# Fitting a helical minibinder to a DUF4440 protein

Our target is a DUF4440 domain-containing protein from Bacteroidota. The site we are looking at is built largely from strands, bordered by helices and loops, and it mixes hydrophobic, polar and charged side chains.

Here is the target: MIIVSLPLFFVAPAFAQGDDSDVIKQMNTQWLQSYPKRDTTALSRILAPDFVMISPTGKKLSKGDILQNVLTPDQQIINVTIDSTDLQIVNNVGLLTAYTSFVLKDKEKILKGKNCYSDVYIKRKGTWVAINAHVTLLELK

And here is our starting binder, 84 residues long: SDDLDPNDPDDRKILDEAKEIVKNIDELAELALGITQLYAKYAGVPIKKFRQILEYIAENEDEETSKKARDAADLVFFLFYLKV

Modelled complex:
């Protein structure tokens, strides 16, 4: 190789695609951890302005709906564990599915639940953002 | 209408189904899951009316049923906005 920078160039594009997978997985983790940390700033950066979620009750929610209602005084997500996840990247679209287990405190009660969800990420001007999510409540005890 | 009308037959049906769930399930987690599933069945109904259904039960039933309706509402609407 006459240009040492060419290996760096090849590494950058290949690692950029691998970096895309790591970025999306990291965004998913940051999203899940926003609730126990009560950190809406990270969540606001992840969600696109045109983000839409289908809730466990089948309702369509906007980014504003989610951010306005994620913090409540009497309920808290204590812990979230990813039980399984799958990520497929096609061009600039990331399709992430996951099964999770969560623990919540509702006043004095500790409850345990399970979700599955499907997220759609899109790369806009070099930055990944979430544009869609669909959540199903599988179990609550 | 976005508001609950207890005399509207469609609204009364959902209200009566919700009341049966609240009366017959004692464990909060099971109750909240049951209400979530009921509301998914009626996903075309406005969110405001979903809130009003449980409020109506809380205002019009005995003390035990009313407390269960309030506790279920709090939990259902907390989970409603989350992706965990």
């Amino acid at each position: 190789m006459i240009i040492v920078s060419l290996p760096l160039f090849f590494v950058a594009p290949a690692f950029a695609q691998g970096d895309d997978s790591d970025v999306i997985k990291q965004m998913n983790t940051q999203w899940l951890q926003s609730y126990p940390k009560r950190d809406t700033t990270a969540l606001s950066r992840i969600l696109a302005p045109d983000f839409v979620m289908i809730s466990p009750t089948g309702k369509k929610l906007s980014k504003g709906d989610i951010l306005q209602n994620v913090l409540t005084p009497d309920q808290q997500i204590i812990n979230v564990t990813i039980d399984s996840t799958d990520l497929q990247i096609v061009n600039n679209v990331g399709l992430l599915t996951a099964y999770t287990s969560f623990v919540l405190k509702d006043k004095e009660k500790i409850l345990k639940g399970k979700n599955c969800y499907s997220d759609v990420y899109i790369k806009r001007k070099g930055t990944w953002v979430a544009i869609n999510a669909h959540v199903t409540l599988l179990e609550l005890k | 209408s976005d508001d609950l009308d207890p005399n509207d037959p469609d609204d009364r049906k959902i209200l009566d189904e919700a009341k049966e769930i609240v009366k017959n399930i004692d464990e909060l987690a099971e109750l909240a899951l049951g209400i979530t599933q009921l509301y998914a069945k009626y996903a075309g109904v406005p969110i405001k009316k979903f809130r009003q259904i449980l409020e109506y039960i809380a205002e019009n039933e005995d003390e035990e049923t009313s407390k269960k309706a309030r506790d279920a509402a709090d939990l259902v609407f907390f989970l409603f906005y989350l992706k965990v």

The binder meets the site mainly through its second and fourth helices and a short C-terminal tail. All the structures and binding effects we discuss are predicted by computation, and none has been measured. We compare each mutant with the parent sequence, meaning the best design up to that point.

## The tail and its neighbors

We begin with K83V, which is predicted to be harmful. In the binder's tail, the lysine lies along target W31, Y117 and V135, forms a salt bridge with D119 and hydrogen-bonds to N28. Valine gives up those polar side-chain links and touches target M53 and I66 instead. It may be too small to repay the loss.

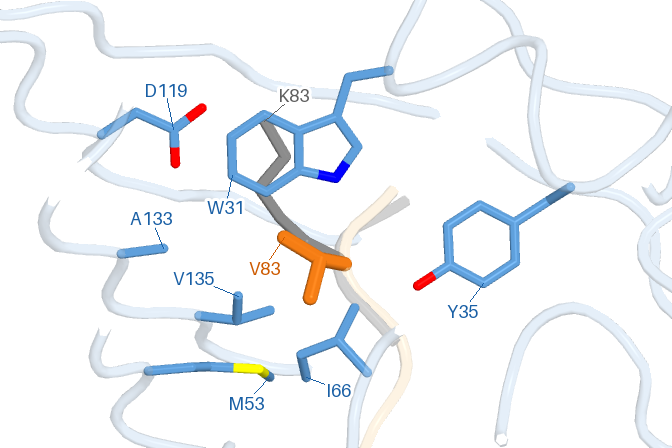
K83V beside target W31, Y35, M53 and D119, with the old side chain gray, the new one orange and target residues blue. In every panel, a dashed line is a polar contact in that particular model; only those that persist from model to model count as bonds in the text.

Next door, V84E comes out far behind in the prediction. The valine nestles among target Y35, I77, V80 and F102. Glutamate cannot be placed reliably, so we have no new contacts to read, but a charge is probably costly in such a greasy pocket.

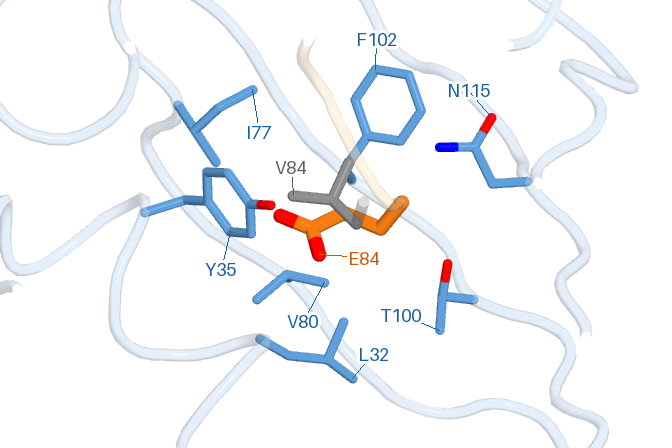
V84E with target Y35, I77, V80 and F102.

The mutant L75Y+L82R is predicted to be very harmful. On the fourth helix, tyrosine keeps the leucine's contacts with target L104 and L111 and adds D106. In the tail, arginine leaves target V70 and I77 and bonds to the backbone of N69. Losing hydrophobic contact there could hurt, though either swap may be responsible.

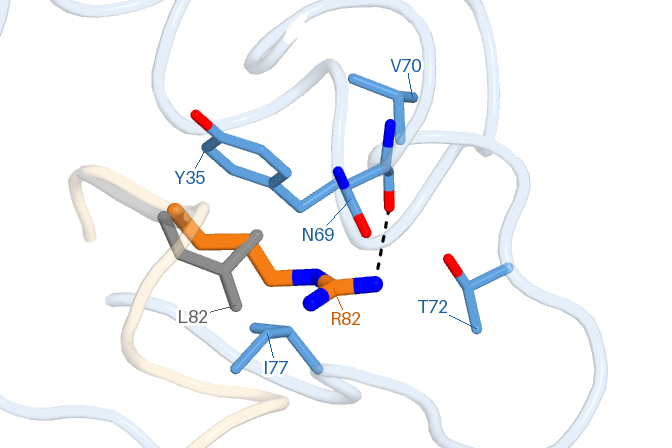
L82R with target Y35, N69, V70 and I77.

Now take A29G+L82V, which comes out ahead in the prediction and becomes the parent sequence. On the second helix, glycine all but gives up alanine's contacts with target L111, L140 and K141, while binder E30 gains a backbone-to-backbone hydrogen bond with L140. Removing the methyl group may let the chains approach. In the tail, valine keeps target Y35 and I77 but loses V70. We cannot divide the credit between the swaps.

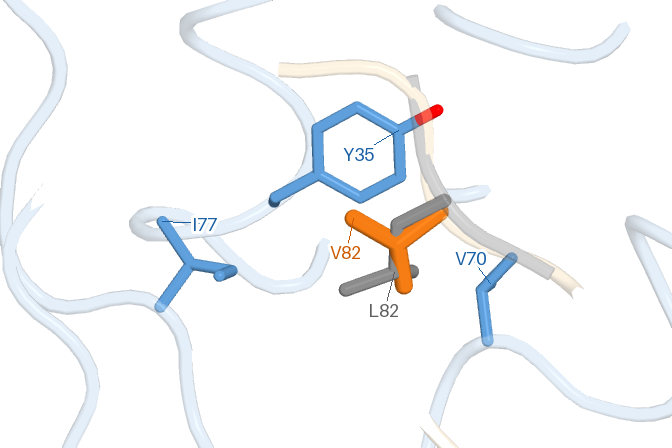
L82V with target Y35, V70 and I77.

With T36Y+V84Q, the prediction puts us far behind. Tyrosine on the second helix retains target P56 and L137 but loses T57. Glutamine gains a hydrogen bond to target N115 while leaving Y35 and V80. That looks like a poor trade in a hydrophobic pocket, although the bulky tyrosine may contribute.

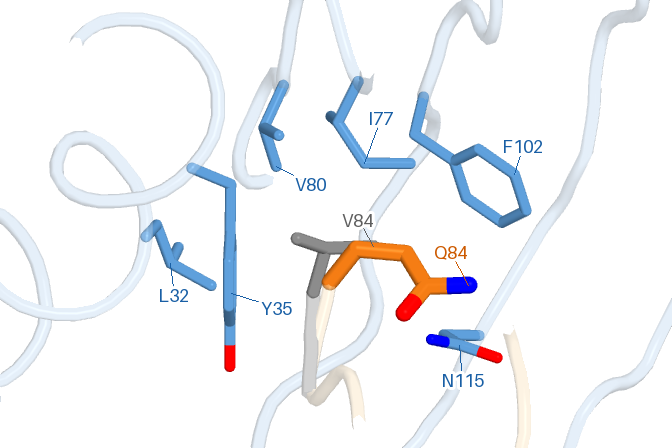
V84Q with target Y35, V80, F102 and N115.

## Along the fourth and second helices

E30F+F78P is predicted to be strongly harmful. Binder position 30 keeps its backbone bond and adds contact with target K141. At binder position 78, a ring spanning target T72, Q75, I77 and L104 becomes a proline touching only L71 and Q75. Proline also lacks the amide hydrogen a helix relies on, making it the likelier culprit, though it is not tested alone.

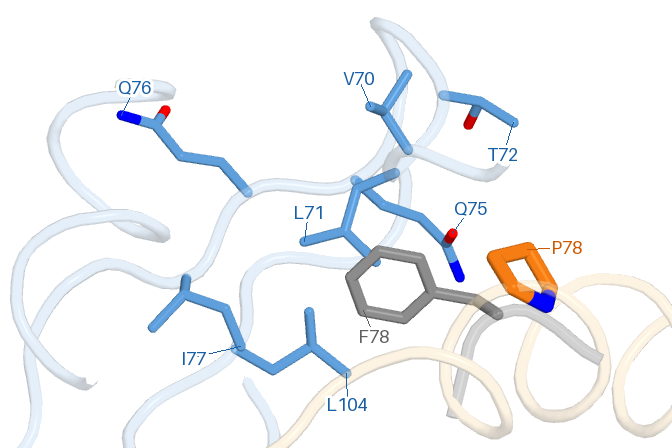
F78P with target L71, T72, Q75, I77 and L104.

The single swap F80E is predicted to be helpful, and we carry it forward. Phenylalanine rests against target T57 and K59. Glutamate hydrogen-bonds to target S55 and T57, including the backbone of T57. This polar patch seems to suit a slimmer side chain better than an aromatic ring, and the new bonds may help.

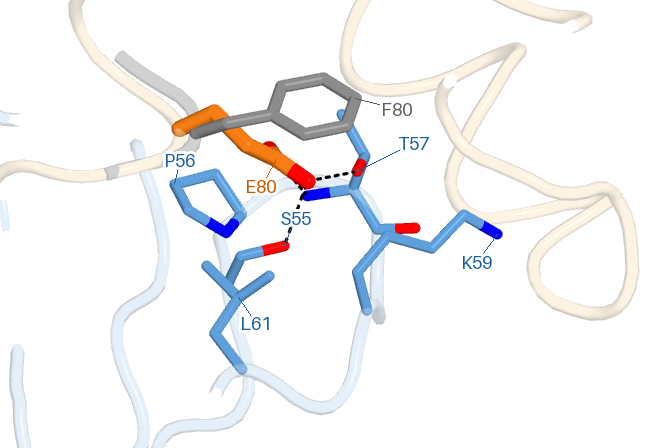
F80E with target S55, T57 and K59.

Against that parent sequence, L75W+K83Y comes out far behind in the prediction. Tryptophan extends its reach to target Q75, K105 and L111. Tyrosine adds target M53 and A133 and replaces the D119 salt bridge with a hydrogen bond. The wider contacts do not explain the drop, although crowding or the lost charge pair might.

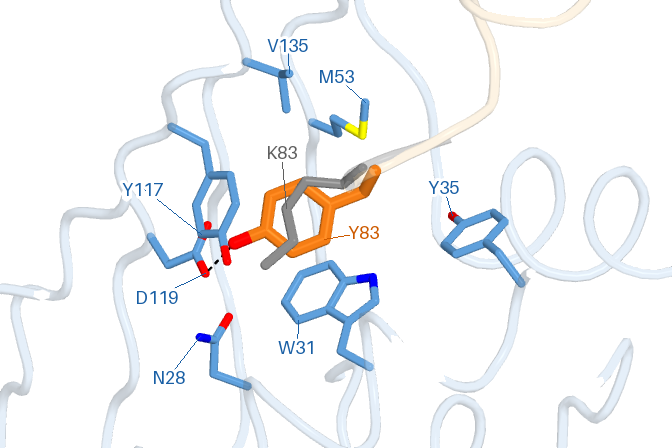
K83Y with target W31, Y35, M53, Y117 and D119.

For G29M+Y42Q, the predicted effect is very harmful. Glutamine, in a binder loop, makes a backbone hydrogen bond with target K59, which tyrosine only grazes. Methionine restores contact with target L111, L140 and K141, but the backbone bond from binder E30 to L140 disappears. This fits the idea that a side chain at position 29 holds the chains apart, without proving it.

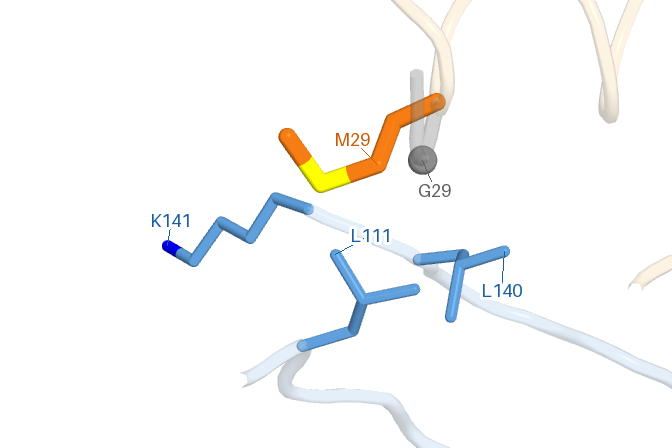
G29M with target L111, L140 and K141.

D74W+V84Q comes out behind in the prediction. Tryptophan gives up the aspartate's salt bridge to target K107 and merely brushes Q75. This time glutamine keeps the valine's pocket contacts, but it still puts an amide in hydrophobic surroundings. Either change could account for the cost.

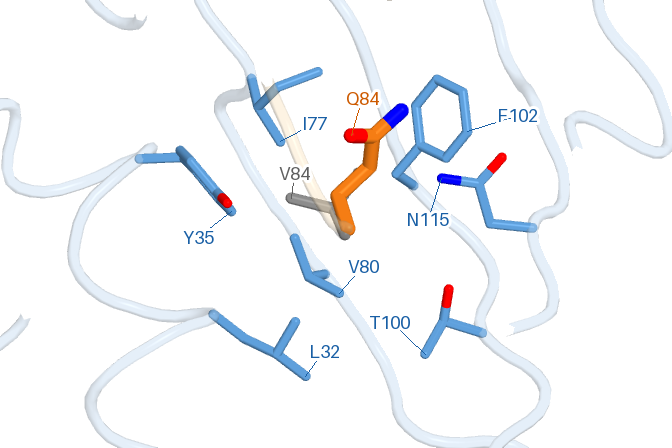
V84Q with target Y35, I77, V80, T100 and F102.

## The flanking strands and the tail pockets

F50M+E80N is predicted to be harmless, with no real gain, so the parent sequence stays. On the third helix, methionine keeps contact with target K59 and adds T57. Asparagine preserves the hydrogen bonds to target S55 and T57, suggesting that binder position 80 does not need a negative charge.

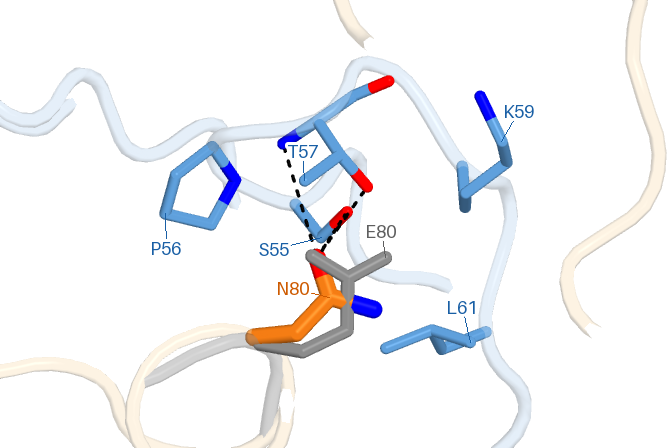
E80N with target S55, T57 and K59.

On the second helix, E30R+L33I is predicted to be harmful. With arginine, the backbone bond to target L140 is lost. Isoleucine keeps target L137 and E139 but trades L138 for L140, and binder T36 loses touch with L137. The helix may sit less snugly against this strand, through either swap.

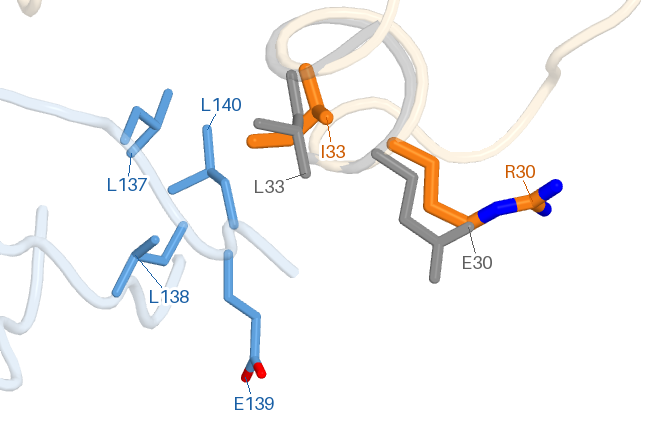
L33I and E30R with target L137, L138, E139 and L140.

V45A comes out about level in the prediction and is not kept. This binder loop residue bonds to target K59 through its backbone, which alanine can do just as well.

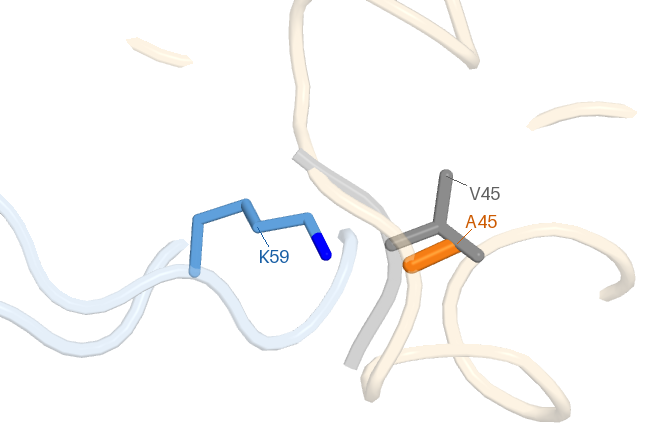
V45A with target K59.

Back in the tail, K83I is predicted to be harmless, and we stay with lysine. Isoleucine loses the salt bridge to target D119 but keeps W31 and V135 and picks up F51 and M53. So the salt bridge appears replaceable. Perhaps isoleucine, a carbon larger than the valine we saw earlier, buries enough surface to compensate.

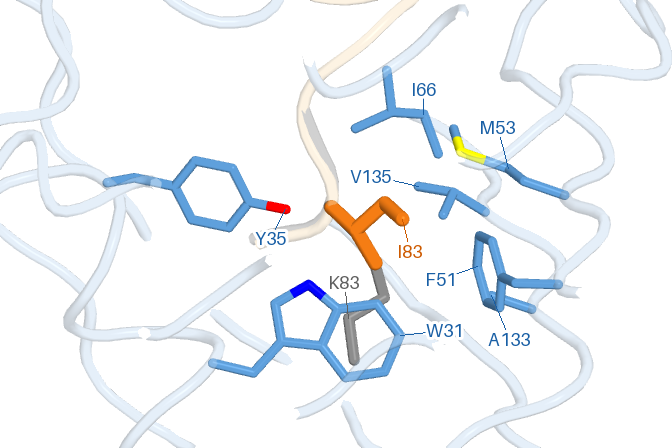
K83I with target W31, F51, M53 and V135.

The mutant A40G+V84A roughly ties in the prediction, leaving the parent sequence unchanged. Glycine loses most of the contact with target T57. Alanine in the tail loses target V80 but holds Y35, I77, F102 and the backbone bond to T100. The pocket seems to accept a smaller nonpolar group much more readily than a charged one.

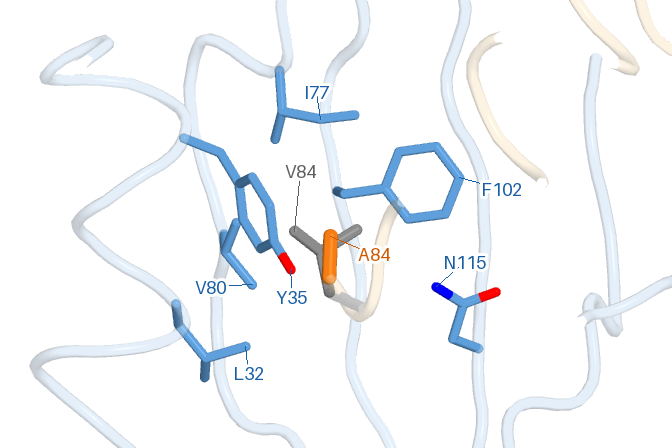
V84A with target Y35, I77, V80 and F102.

## Around target K59 and Q75

I47V+E80M is predicted to be harmless, and neither swap is carried forward. Valine touches target K59 as isoleucine does. Methionine gives up the glutamate's hydrogen bonds and lies against target T57 and K59, while binder A40 gains a backbone bond to T57. Those side-chain bonds therefore look optional, and the earlier gain at position 80 may owe something to removing the ring.

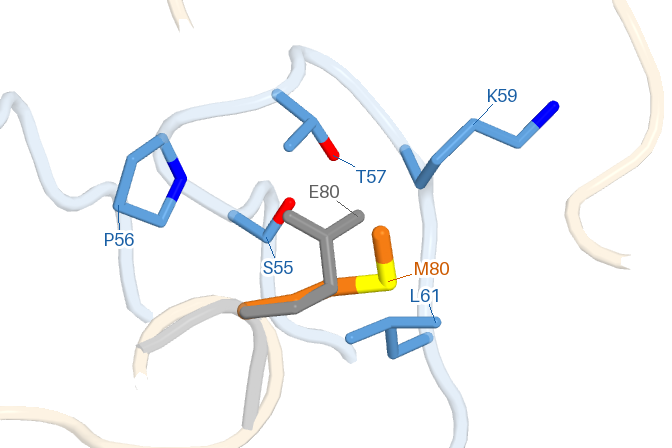
E80M with target S55, T57 and K59.

Y39F+F50D comes out ahead in the prediction, and both swaps enter the parent sequence. Aspartate turns a nonpolar contact with target K59 into a salt bridge. Binder F39 stays against target T57 and gains a backbone hydrogen bond to K59, while binder A43 loses its own. Pairing the lysine's charge is an attractive explanation, but neither swap is tested alone.

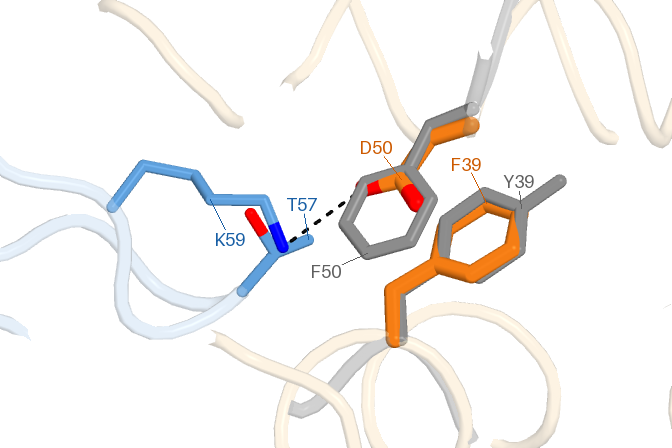
Y39F and F50D with target T57 and K59.

D50S+F78H is predicted to be harmful. Serine loses the salt bridge and scarcely reaches target K59. Histidine keeps target Q75 but lets go of T72, Q76, I77 and L104. Both losses plausibly matter.

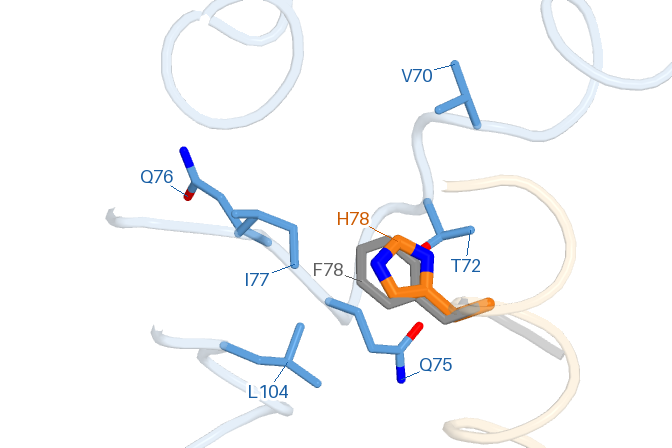
F78H with target T72, Q75, Q76, I77 and L104.

## The whole interface

Our best design carries A29G+Y39F+F50D+F80E+L82V. It comes out far ahead of the start in the prediction, and its interface is modelled with confidence.

Its sequence is: SDDLDPNDPDDRKILDEAKEIVKNIDELGELALGITQLFAKYAGVPIKKDRQILEYIAENEDEETSKKARDAADLVFFLEYVKV

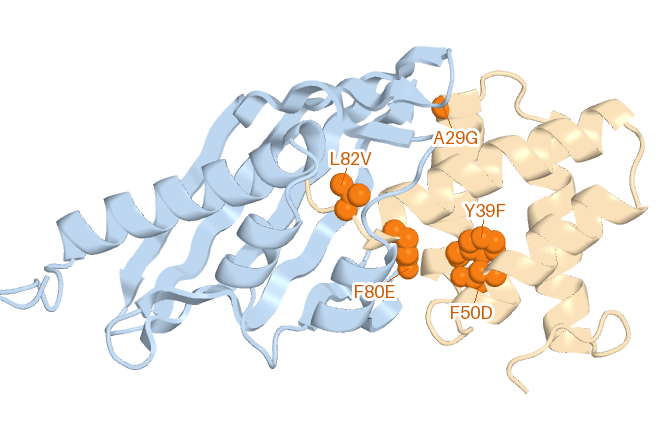
The final complex, with the target pale blue, the binder pale orange and side chains that differ from the start as orange spheres.

So what does this target want? The predictions favor a largely hydrophobic fourth helix and tail, with binder L75, F78 and L79 covering the surface around target L104, and compact nonpolar residues at 82 and 84 beside target Y35 and I77. Binder position 83 can be a lysine that reaches target D119 or an isoleucine that uses the nearby hydrophobic surface, while valine falls short.

Around target S55, T57 and K59, they favor a non-aromatic residue at binder position 80, such as glutamate, and an aspartate at 50 together with phenylalanine at 39. On the second helix, they favor keeping G29, E30 and L33, an arrangement that allows a backbone bond to target L140. Binder positions 40, 45 and 47 appear to tolerate trimming.

The clearest thing to avoid, by these predictions, is glutamate at binder position 84. The other warnings come from paired swaps and are less certain: glutamine at 84, arginine at 82, proline or histidine at 78, and bulkier side chains at 29, 36, 74, 75 or 83.